Q: The target is a winged helix-turn-helix DNA-binding protein from Enterocloster lavalensis, or perhaps one domain of it. The binder is a 70-residue minibinder.
Target sequence: MFRRTAIGTNGISETKNETDDTKETIALSLIRENPAITQKEIKEKMGISLVTVKRLMANLQKSGRIQRKGSSRSGTWQVEEPKD
Starting binder: MSKLEKLAEKLDKLTEKYEGYEEIGVIVAAIFEGKDASKDWIKKKFKNIVKEDLEPEIKEVVEEILKVLQ

Co-folded model of the target and the binder:
């Protein structure tokens, strides 16, 4: 779904990068407030597509910013705070 | 659409039917992204998940995905 479009445009790429960083920060705050939050709830609160939410969360999990705790179905998201 | 993507789409729909499989939905999005660098991560995640007490429909699709990735 998110095949990246053109890379390296100034305003669009910069806005997308700034928006993506902001979206990650907002998503982390939502997860911190409700570790059992669903992707649909994040979508509704942020006003973005479900595909974007899932992509943000995949990147967060791959980079170690969130972990699934417990089982994949009944678990929760743990936000990992960087030390130092 | 590839076989992996067809299985991922089926799994995505199952995560809408059966609430709570949020982590599987995240992994499905990584499949649709299609990066080769993510395939080992995807396989590792599903190898752990398939051991859980899953809905049978979800387990069947996860097992098929693992066969495709192996």
């Amino acid at each position: 779904m998110f095949r990246r479009t053109a890379i390296g445009t100034n305003g669009i790429s910069e806005t997308k990068n700034e928006t993506d960083d902001t979206k990650e920060t907002i998503a982390l705050s939502l997860i911190r407030e409700n570790p059992a939050i669903t992707q649909k709830e994040i979508k509704e609160k942020m006003g973005i597509s479900l595909v974007t939410v899932k992509r943000l969360m995949a990147n967060l999990q791959k980079s170690g910013r969130i972990q699934r705790k417990g089982s994949s179905r009944s678990g929760t998201w743990q936000v990992e705070e960087p030390k130092d | 659409m590839s076989k992996l993507e067809k299985l991922a789409e089926k799994l995505d729909k199952l995560t809408e039917k059966y609430e709570g499989y949020e982590e599987i939905g995240v992994i499905v999005a990584a499949i649709f992204e299609g990066k080769d660098a993510s395939k080992d991560w995807i396989k590792k995640k599903f190898k752990n998940i398939v051991k859980e007490d899953l809905e049978p429909e979800i387990k069947e699709v996860v097992e098929e995905i693992l066969k495709v990735l192996q």
Which part of the target does the binder face?

A: A patch built from helices (Gln39, Lys54, Arg55, Met57, Ala58, Asn59, Gln61, Lys62), strands (Arg68, Trp77) and loops (Ile37, Thr38, Ser71, Ser72, Arg73). It is rich in positive charge, with a nonpolar area around Met57, Ala58 and Trp77. The binder faces it mainly with helices 2 and 3 and the loops beside them. Everything here is computed: a model predicts the structures, and its assessment of the interface supplies the effects on binding. Nothing is measured.

Q: Trial 1 changes helix 1, the following loop and helix 2 of the binder. Any predicted binding benefit from E16D+Y21M+E23P?

A: None. It's a predicted liability, and the running best stays as it is. Tyr21 packs on the target's Arg73, and Glu23 reaches Gln61, Arg68, Ser72 and Trp77; Glu16 has no steady contact. With all three replacements, none of these side chains is placed confidently. Proline's poor fit within a helix may contribute, but the trial can't separate the three.

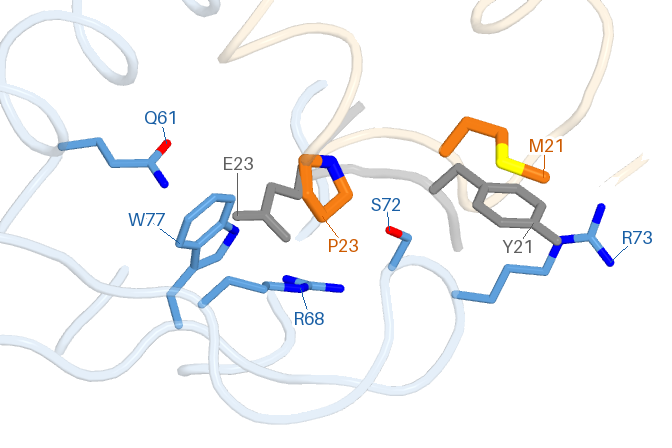
Close-up of E23P and Y21M with the target's Gln61, Arg68, Ser72, Arg73 and Trp77; the old side chains are gray, the new ones orange and the target's residues blue. These views use one predicted model apiece and draw its polar contacts as dashes; only those that persist from model to model count as bonds in the text.

Q: Trial 2 tries two helix 2 positions. Is E23Q+A29Q predicted to be deleterious to binding of the target?

A: No, it is neutral in the prediction, so the running best is kept. Gln23 still packs on the target's Arg68 and Trp77 but loses Glu23's hydrogen bond to Gln61 and its packing on Ser72. Gln29 keeps Ala29's contact with Lys54 and adds Arg55. These gains and losses may roughly cancel.

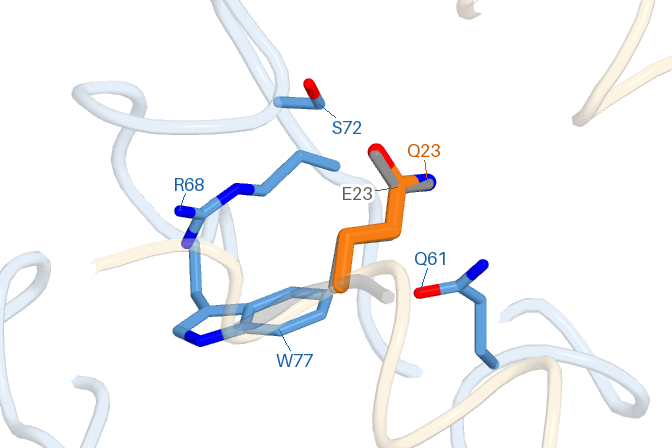
Close-up of E23Q with the target's Gln61, Arg68, Ser72 and Trp77.

Q: Trial 3 enlarges a helix 2 side chain. Is A30F likely to strengthen binding?

A: No, it probably weakens it, and the running best stands. Ala30 has no steady contact; Phe30 packs on the target's Ala58 and Lys62. Meanwhile, binder Glu33 loses its salt bridge with Lys62, and Trp41 its packing there. The likely reason is bulk: the new ring gains contacts at its neighbours' expense.

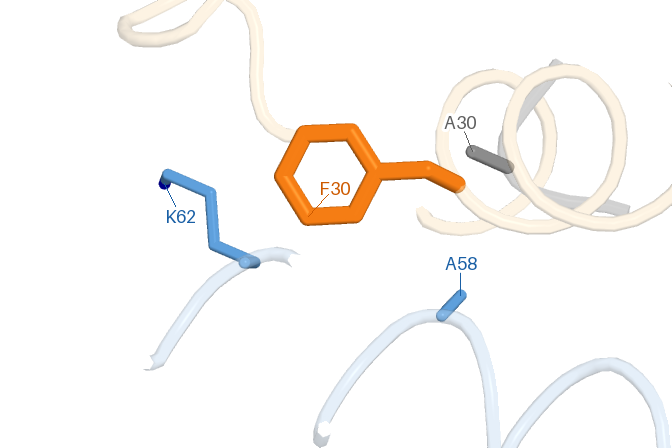
Close-up of A30F with the target's Ala58 and Lys62.

Q: Trial 4 combines a loop replacement with two in helix 2. Any predicted benefit from Y21L+E22H+A29W?

A: None; it's a predicted liability, and it isn't carried forward. Tyr21 packs on the target's Arg73, Glu22 packs on Thr38 and hydrogen-bonds with Gln39, and Ala29 packs on Lys54. None of the replacements settles into a confident position. Losing Glu22's negative charge beside a positive patch may hurt, though no single replacement can be blamed.

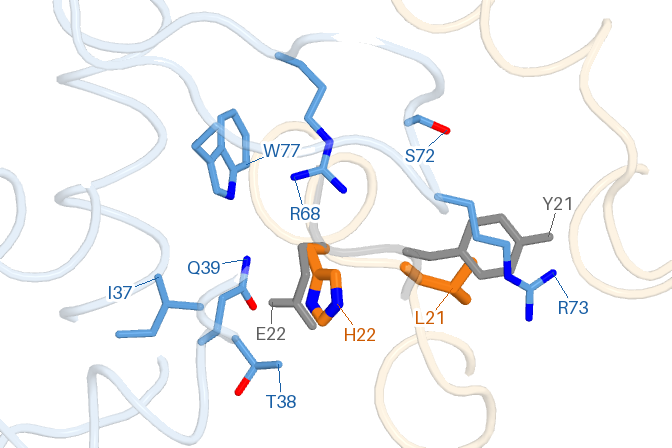
Close-up of E22H and Y21L with the target's Ile37, Thr38, Gln39, Arg68, Ser72, Arg73 and Trp77.

Q: Trial 5 places an acid in helix 3. Is S38D deleterious?

A: No, it is predicted to be neutral; the running best remains. Ser38 hydrogen-bonds to the target's Lys62, whereas Asp38 only grazes it. Opposite charge alone apparently doesn't secure a firm contact here.

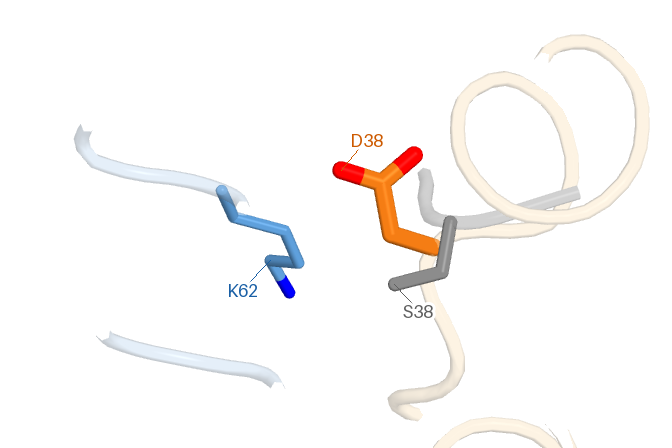
Close-up of S38D with the target's Lys62.

Q: Trial 6 touches helix 2, helix 3 and the loop after it. Is E33A+I49L+E52K likely to strengthen binding?

A: No, it probably weakens it, and by a large predicted margin. The running best is unchanged. Glu33 has a salt bridge with the target's Lys62, Ile49 packs on Ser72, and Glu52 packs on Ser71 and Ser72 while hydrogen-bonding to Ser72. All three replacements lack a confident placement. Removing two acids that face a positively charged patch is a plausible cause, but I49L is not isolated.

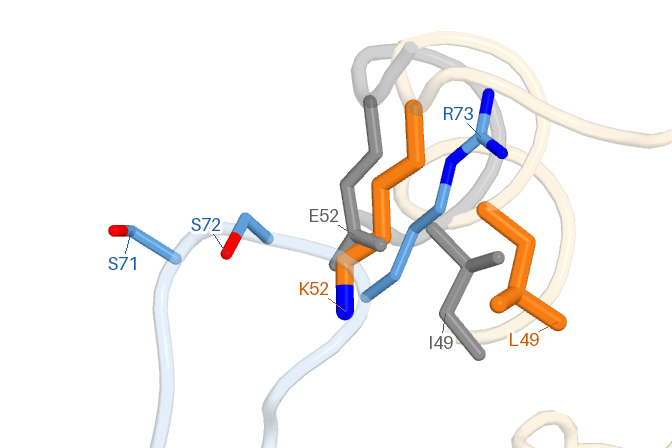
Close-up of E52K and I49L with the target's Ser71, Ser72 and Arg73.

Q: Trial 7 changes two neighbours in helix 2. Any predicted benefit from V26M+I27Y?

A: Yes, a predicted benefit, and the pair becomes the running best. Val26 packs on the target's Met57, Ala58 and Trp77; Met26 keeps those and adds Lys54. Ile27 has no steady contact, while Tyr27 packs on and hydrogen-bonds to Gln61. Salt bridges from binder Asp12 to Lys54 and Glu33 to Lys62 disappear. Longer side chains probably cover more of the target here, but the trial doesn't divide the credit.

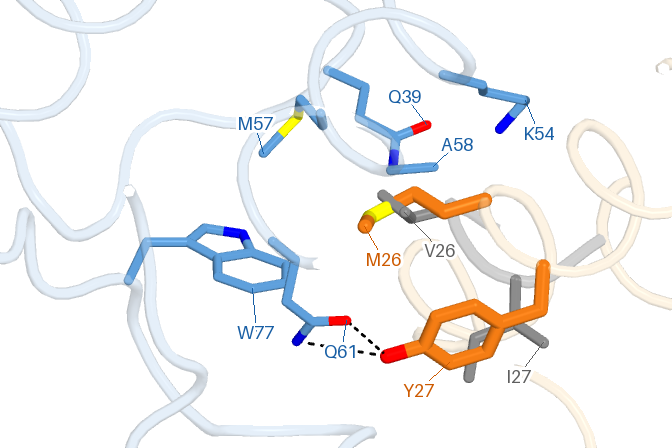
Close-up of V26M and I27Y with the target's Gln39, Lys54, Met57, Ala58, Gln61 and Trp77.

Q: Trial 8 works from that new design, in helices 1 and 3. Is K6R+S38D+W41F deleterious?

A: No, it is predicted to be neutral, so the running best holds. Position 6 has no steady contact either way. Asp38 forms a salt bridge with the target's Lys62 in place of Ser38's hydrogen bond. Phe41 keeps Trp41's packing on Gln61 and Lys62 but gives up Ala58, as expected of a smaller ring.

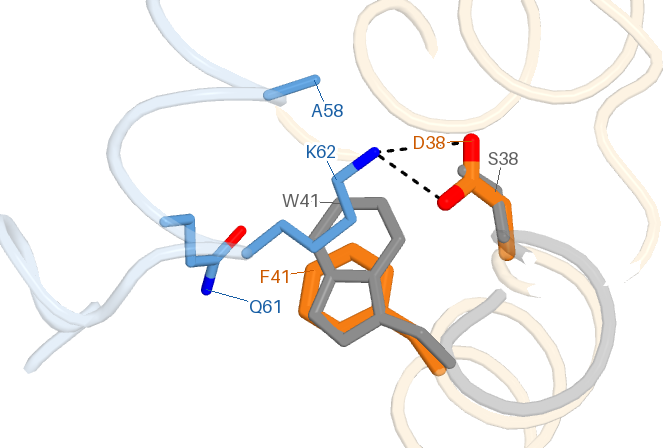
Close-up of W41F and S38D with the target's Ala58, Gln61 and Lys62.

Q: Trial 9 replaces the smallest residue in helix 2. Is G25Y likely to strengthen binding?

A: No, it probably weakens it, with a large predicted loss. The running best stays. Gly25 lies just within reach of the target's Lys54; Tyr25 has no confident placement. There is probably little room for a large ring.

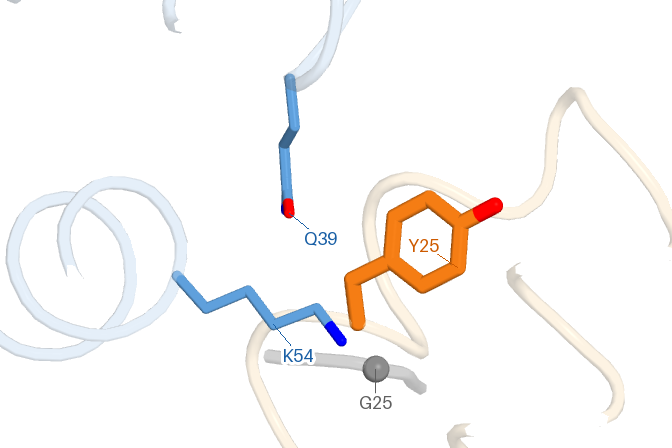
Close-up of G25Y with the target's Gln39 and Lys54.

Q: Trial 10 pairs helix 3 with the loop after it. Any predicted benefit from K45F+D53N?

A: None. It's a predicted liability, and the running best is retained. Lys45 makes slight contact with the target's Gln61, and Phe45 makes none that lasts. Position 53 stays at the edge of Arg73 both ways. Elsewhere, binder Glu23 swaps its salt bridge with Arg68 for hydrogen bonds to Gln61 and Ser72, and Trp41 no longer packs on Gln61. The contacts don't show which replacement matters more.

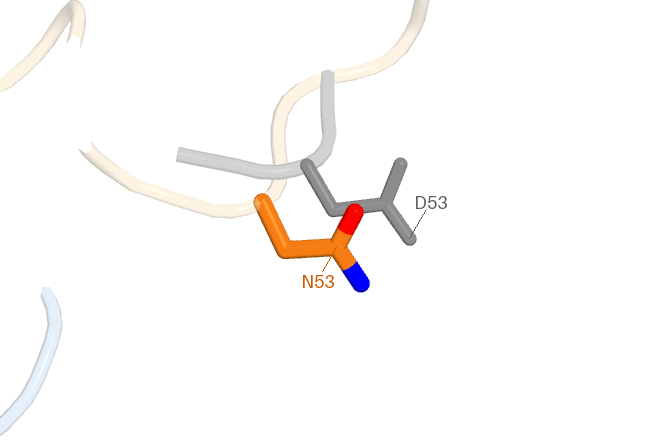
Close-up of D53N, with no target residue close enough to be drawn.

Q: Trial 11 makes a helix 3 residue polar. Is I49S deleterious?

A: Yes, deleterious, with a large predicted drop; the running best stands. Ile49 packs on the target's Ser72, and Ser49 has no steady contact. Binder Tyr27 also loses its hydrogen bond to Gln61, though Asp53 gains a backbone one to Arg73. The smaller, polar side chain probably can't replace isoleucine's nonpolar packing.

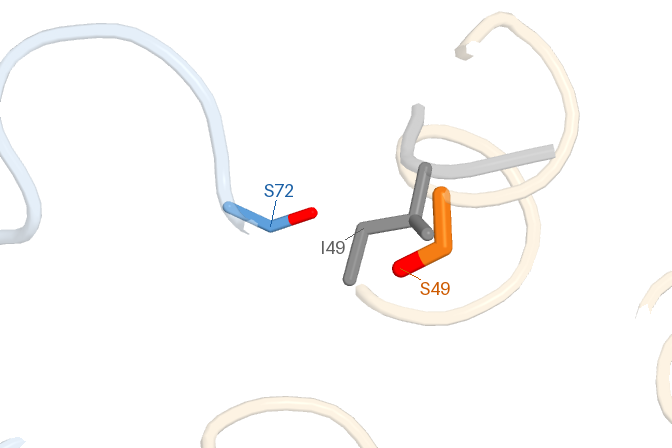
Close-up of I49S with the target's Ser72.

Q: Trial 12 shortens one acid in helix 2 and adds another in helix 3. Is E22D+S38E likely to strengthen binding?

A: No, it probably weakens it, and the running best is kept. Asp22 retains Glu22's hydrogen bonds with the target's Gln39 backbone but drops the packing on Thr38, perhaps because it is shorter. Glu38 gains a salt bridge with Lys62, and binder Asp12 one with Lys54. Those extra charge pairs don't rescue the prediction.

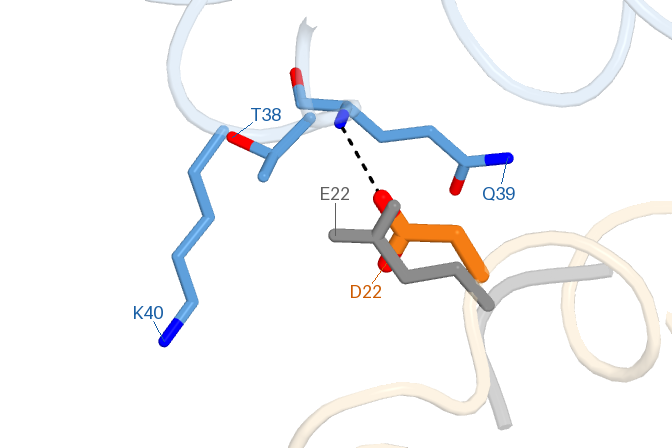
Close-up of E22D with the target's Thr38, Gln39 and Lys40.

Q: Trial 13 trims side chains in the loop, helix 2 and helix 3. Any predicted benefit from Y21S+E23G+K45S?

A: None; it's a large predicted liability, and the running best doesn't change. Tyr21's packing and hydrogen bond to the target's Arg73 vanish. Glu23's salt bridge with Arg68 and packing on Trp77 go too, leaving Gly23 only a backbone hydrogen bond with Ser72. Ser45 loses Lys45's faint touch on Gln61. Lost side-chain surface is the likely problem, shared among the three.

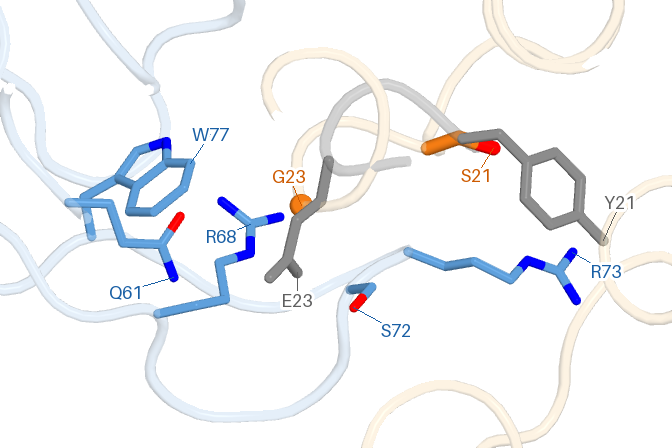
Close-up of E23G and Y21S with the target's Gln61, Arg68, Ser72, Arg73 and Trp77.

Q: Trial 14 puts a nonpolar residue in helix 2. Is E23V deleterious?

A: No; it is advantageous in the prediction, and it becomes the running best. Val23 gives up Glu23's salt bridge with the target's Arg68 but still packs on Ser72 and Trp77. Binder Glu52 and Asp53 gain hydrogen bonds with Arg73. A nonpolar side chain probably suits the neighbourhood of Trp77 better than a charged one.

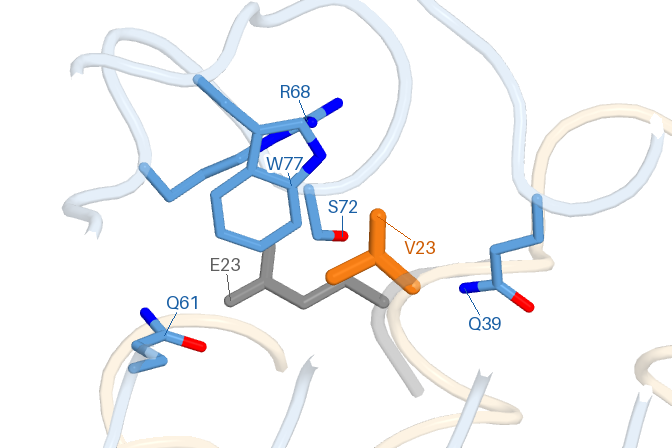
Close-up of E23V with the target's Gln39, Gln61, Arg68, Ser72 and Trp77.

Q: Trial 15 stays in helix 2. Is A30I+E33R likely to strengthen binding?

A: No, it probably weakens it, so the running best remains. Ile30 packs on the target's Ala58, which Ala30 merely touches. Arg33 still packs on Arg55, as Glu33 does, but now sets like charges close together, a plausible penalty. Binder Val23 also loses Trp77, and Trp41 loses Ala58. The two replacements aren't separated.

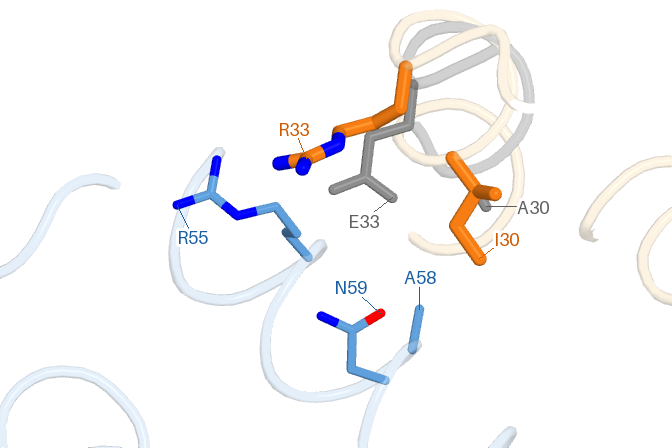
Close-up of E33R and A30I with the target's Arg55, Ala58 and Asn59.

Q: Trial 16 returns to the loop and the start of helix 2. Any predicted benefit from Y21I+E22A?

A: None. It's a large predicted liability, and the running best stays. Ile21 still packs on the target's Arg73 but can't make Tyr21's side-chain hydrogen bond. Ala22 keeps a backbone hydrogen bond to Gln39 but loses Glu22's side-chain one and the packing on Thr38. Missing polar groups are the likely cause, with the blame shared.

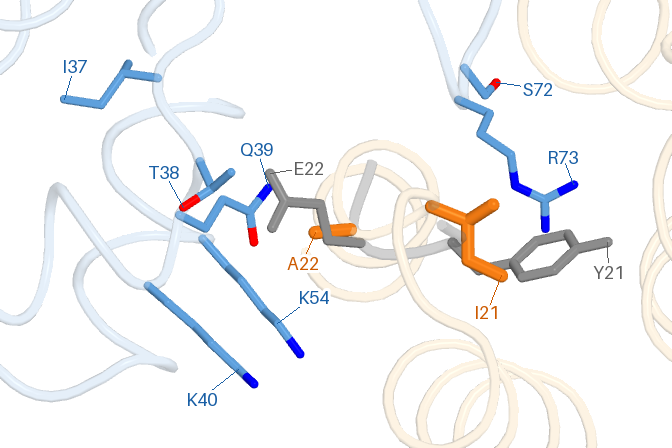
Close-up of E22A and Y21I with the target's Ile37, Thr38, Gln39, Lys40, Lys54, Ser72 and Arg73.

Q: Trial 17 brings back a helix 2 replacement on the improved design. Is A30F deleterious here?

A: Yes, deleterious, with a large predicted loss; the running best is unchanged. Phe30 again packs on the target's Ala58 and Lys62, but binder Ala29 loses Lys54 and Trp41 loses Ala58. Once more, the added bulk probably disturbs its neighbours.

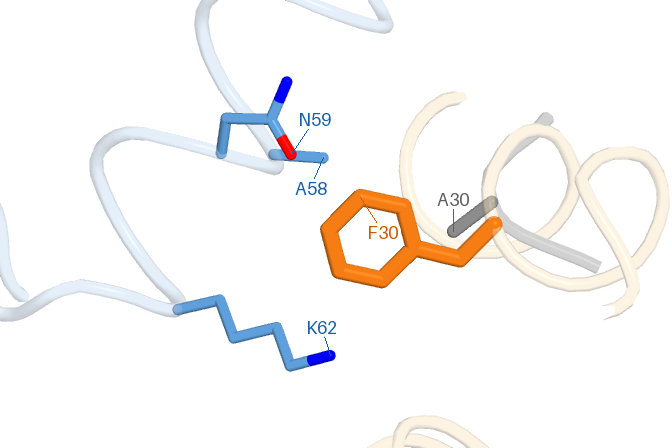
Close-up of A30F with the target's Ala58, Asn59 and Lys62, in the design carrying Val23.

Q: Trial 18 makes two small changes in helix 2 and one in helix 3. Is I24V+G25S+W41F likely to strengthen binding?

A: Yes, likely, according to the prediction, and this becomes the running best. Val24 touches the target's Ser72 as lightly as Ile24 does. Ser25 gains a hydrogen bond to Lys54, and Phe41 keeps Gln61 and Lys62 without Ala58. Some contacts go, including binder Val23's packing on Trp77. A small polar residue at 25 may help, but the gain belongs to all three together.

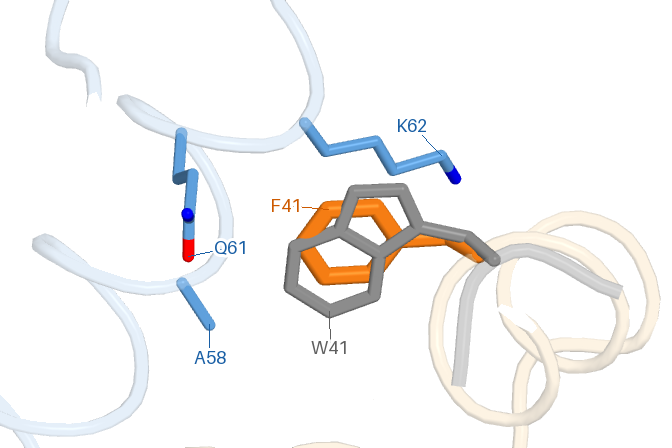
Close-up of W41F with the target's Ala58, Gln61 and Lys62.

Q: Trial 19 tests position 30 again, now beside the smaller Phe41. Any predicted benefit from A30F?

A: None; it's a large predicted liability, and the running best stands. Phe30 packs on the target's Ala58, Asn59 and Lys62, yet binder Ala29 loses Lys54, Ser38 loses Lys62 and Lys45 loses Gln61. Bulk remains the likely fault, even with a smaller ring at 41.

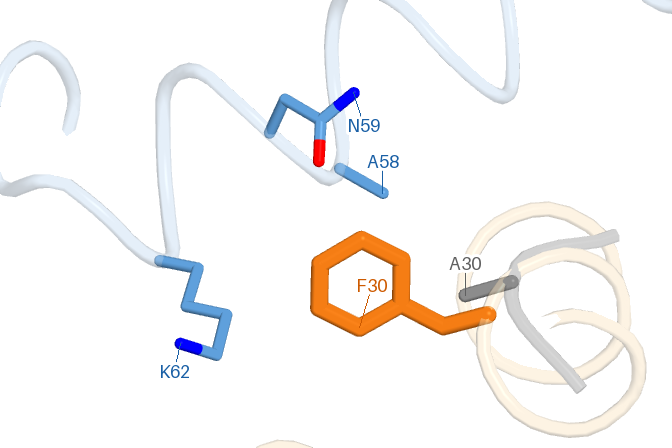
Close-up of A30F with the target's Ala58, Asn59 and Lys62, in the design carrying Phe41.

Q: Which design finishes as the overall best?

A: The one from trial 18, carrying E23V, I24V, G25S, V26M, I27Y and W41F. It is predicted to be far better than the start, with a confidently modelled interface.
Final binder: MSKLEKLAEKLDKLTEKYEGYEVVSMYVAAIFEGKDASKDFIKKKFKNIVKEDLEPEIKEVVEEILKVLQ

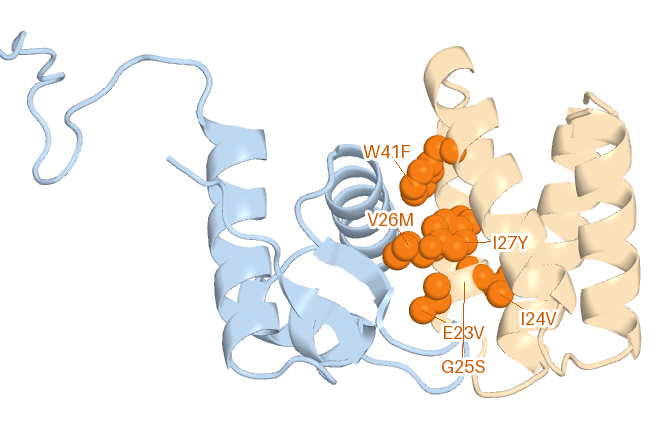
The whole final complex, with the target pale blue, the binder pale orange and the side chains that differ from the start as orange spheres.

Q: What does this target want from a binder?

A: The predictions favor a helix 2 that is nonpolar where it meets the target's Met57, Ala58 and Trp77, and polar around that. Val23 is supported on its own; Met26 and Tyr27 are supported as a pair. Position 25 should stay small: tyrosine fails alone, while serine appears in a winning combination. Position 30 should stay alanine, since phenylalanine loses on three backgrounds.

At the edges, the predictions favor keeping Tyr21 against Arg73 and Glu22 against Gln39, although every replacement there comes with others. In helix 3, Ile49 matters for nonpolar packing on Ser72: serine fails alone, and leucine fails in company. Position 41 accepts phenylalanine or tryptophan, and Ser38 can become aspartate without clear gain. Keeping Glu33 and Glu52 looks prudent near so much positive charge, but neither is tested alone.

Above all, a new contact is not a gain in itself. What to avoid is bulk that costs neighbouring residues their contacts, and extra charge pairs counted on to make up for losses elsewhere.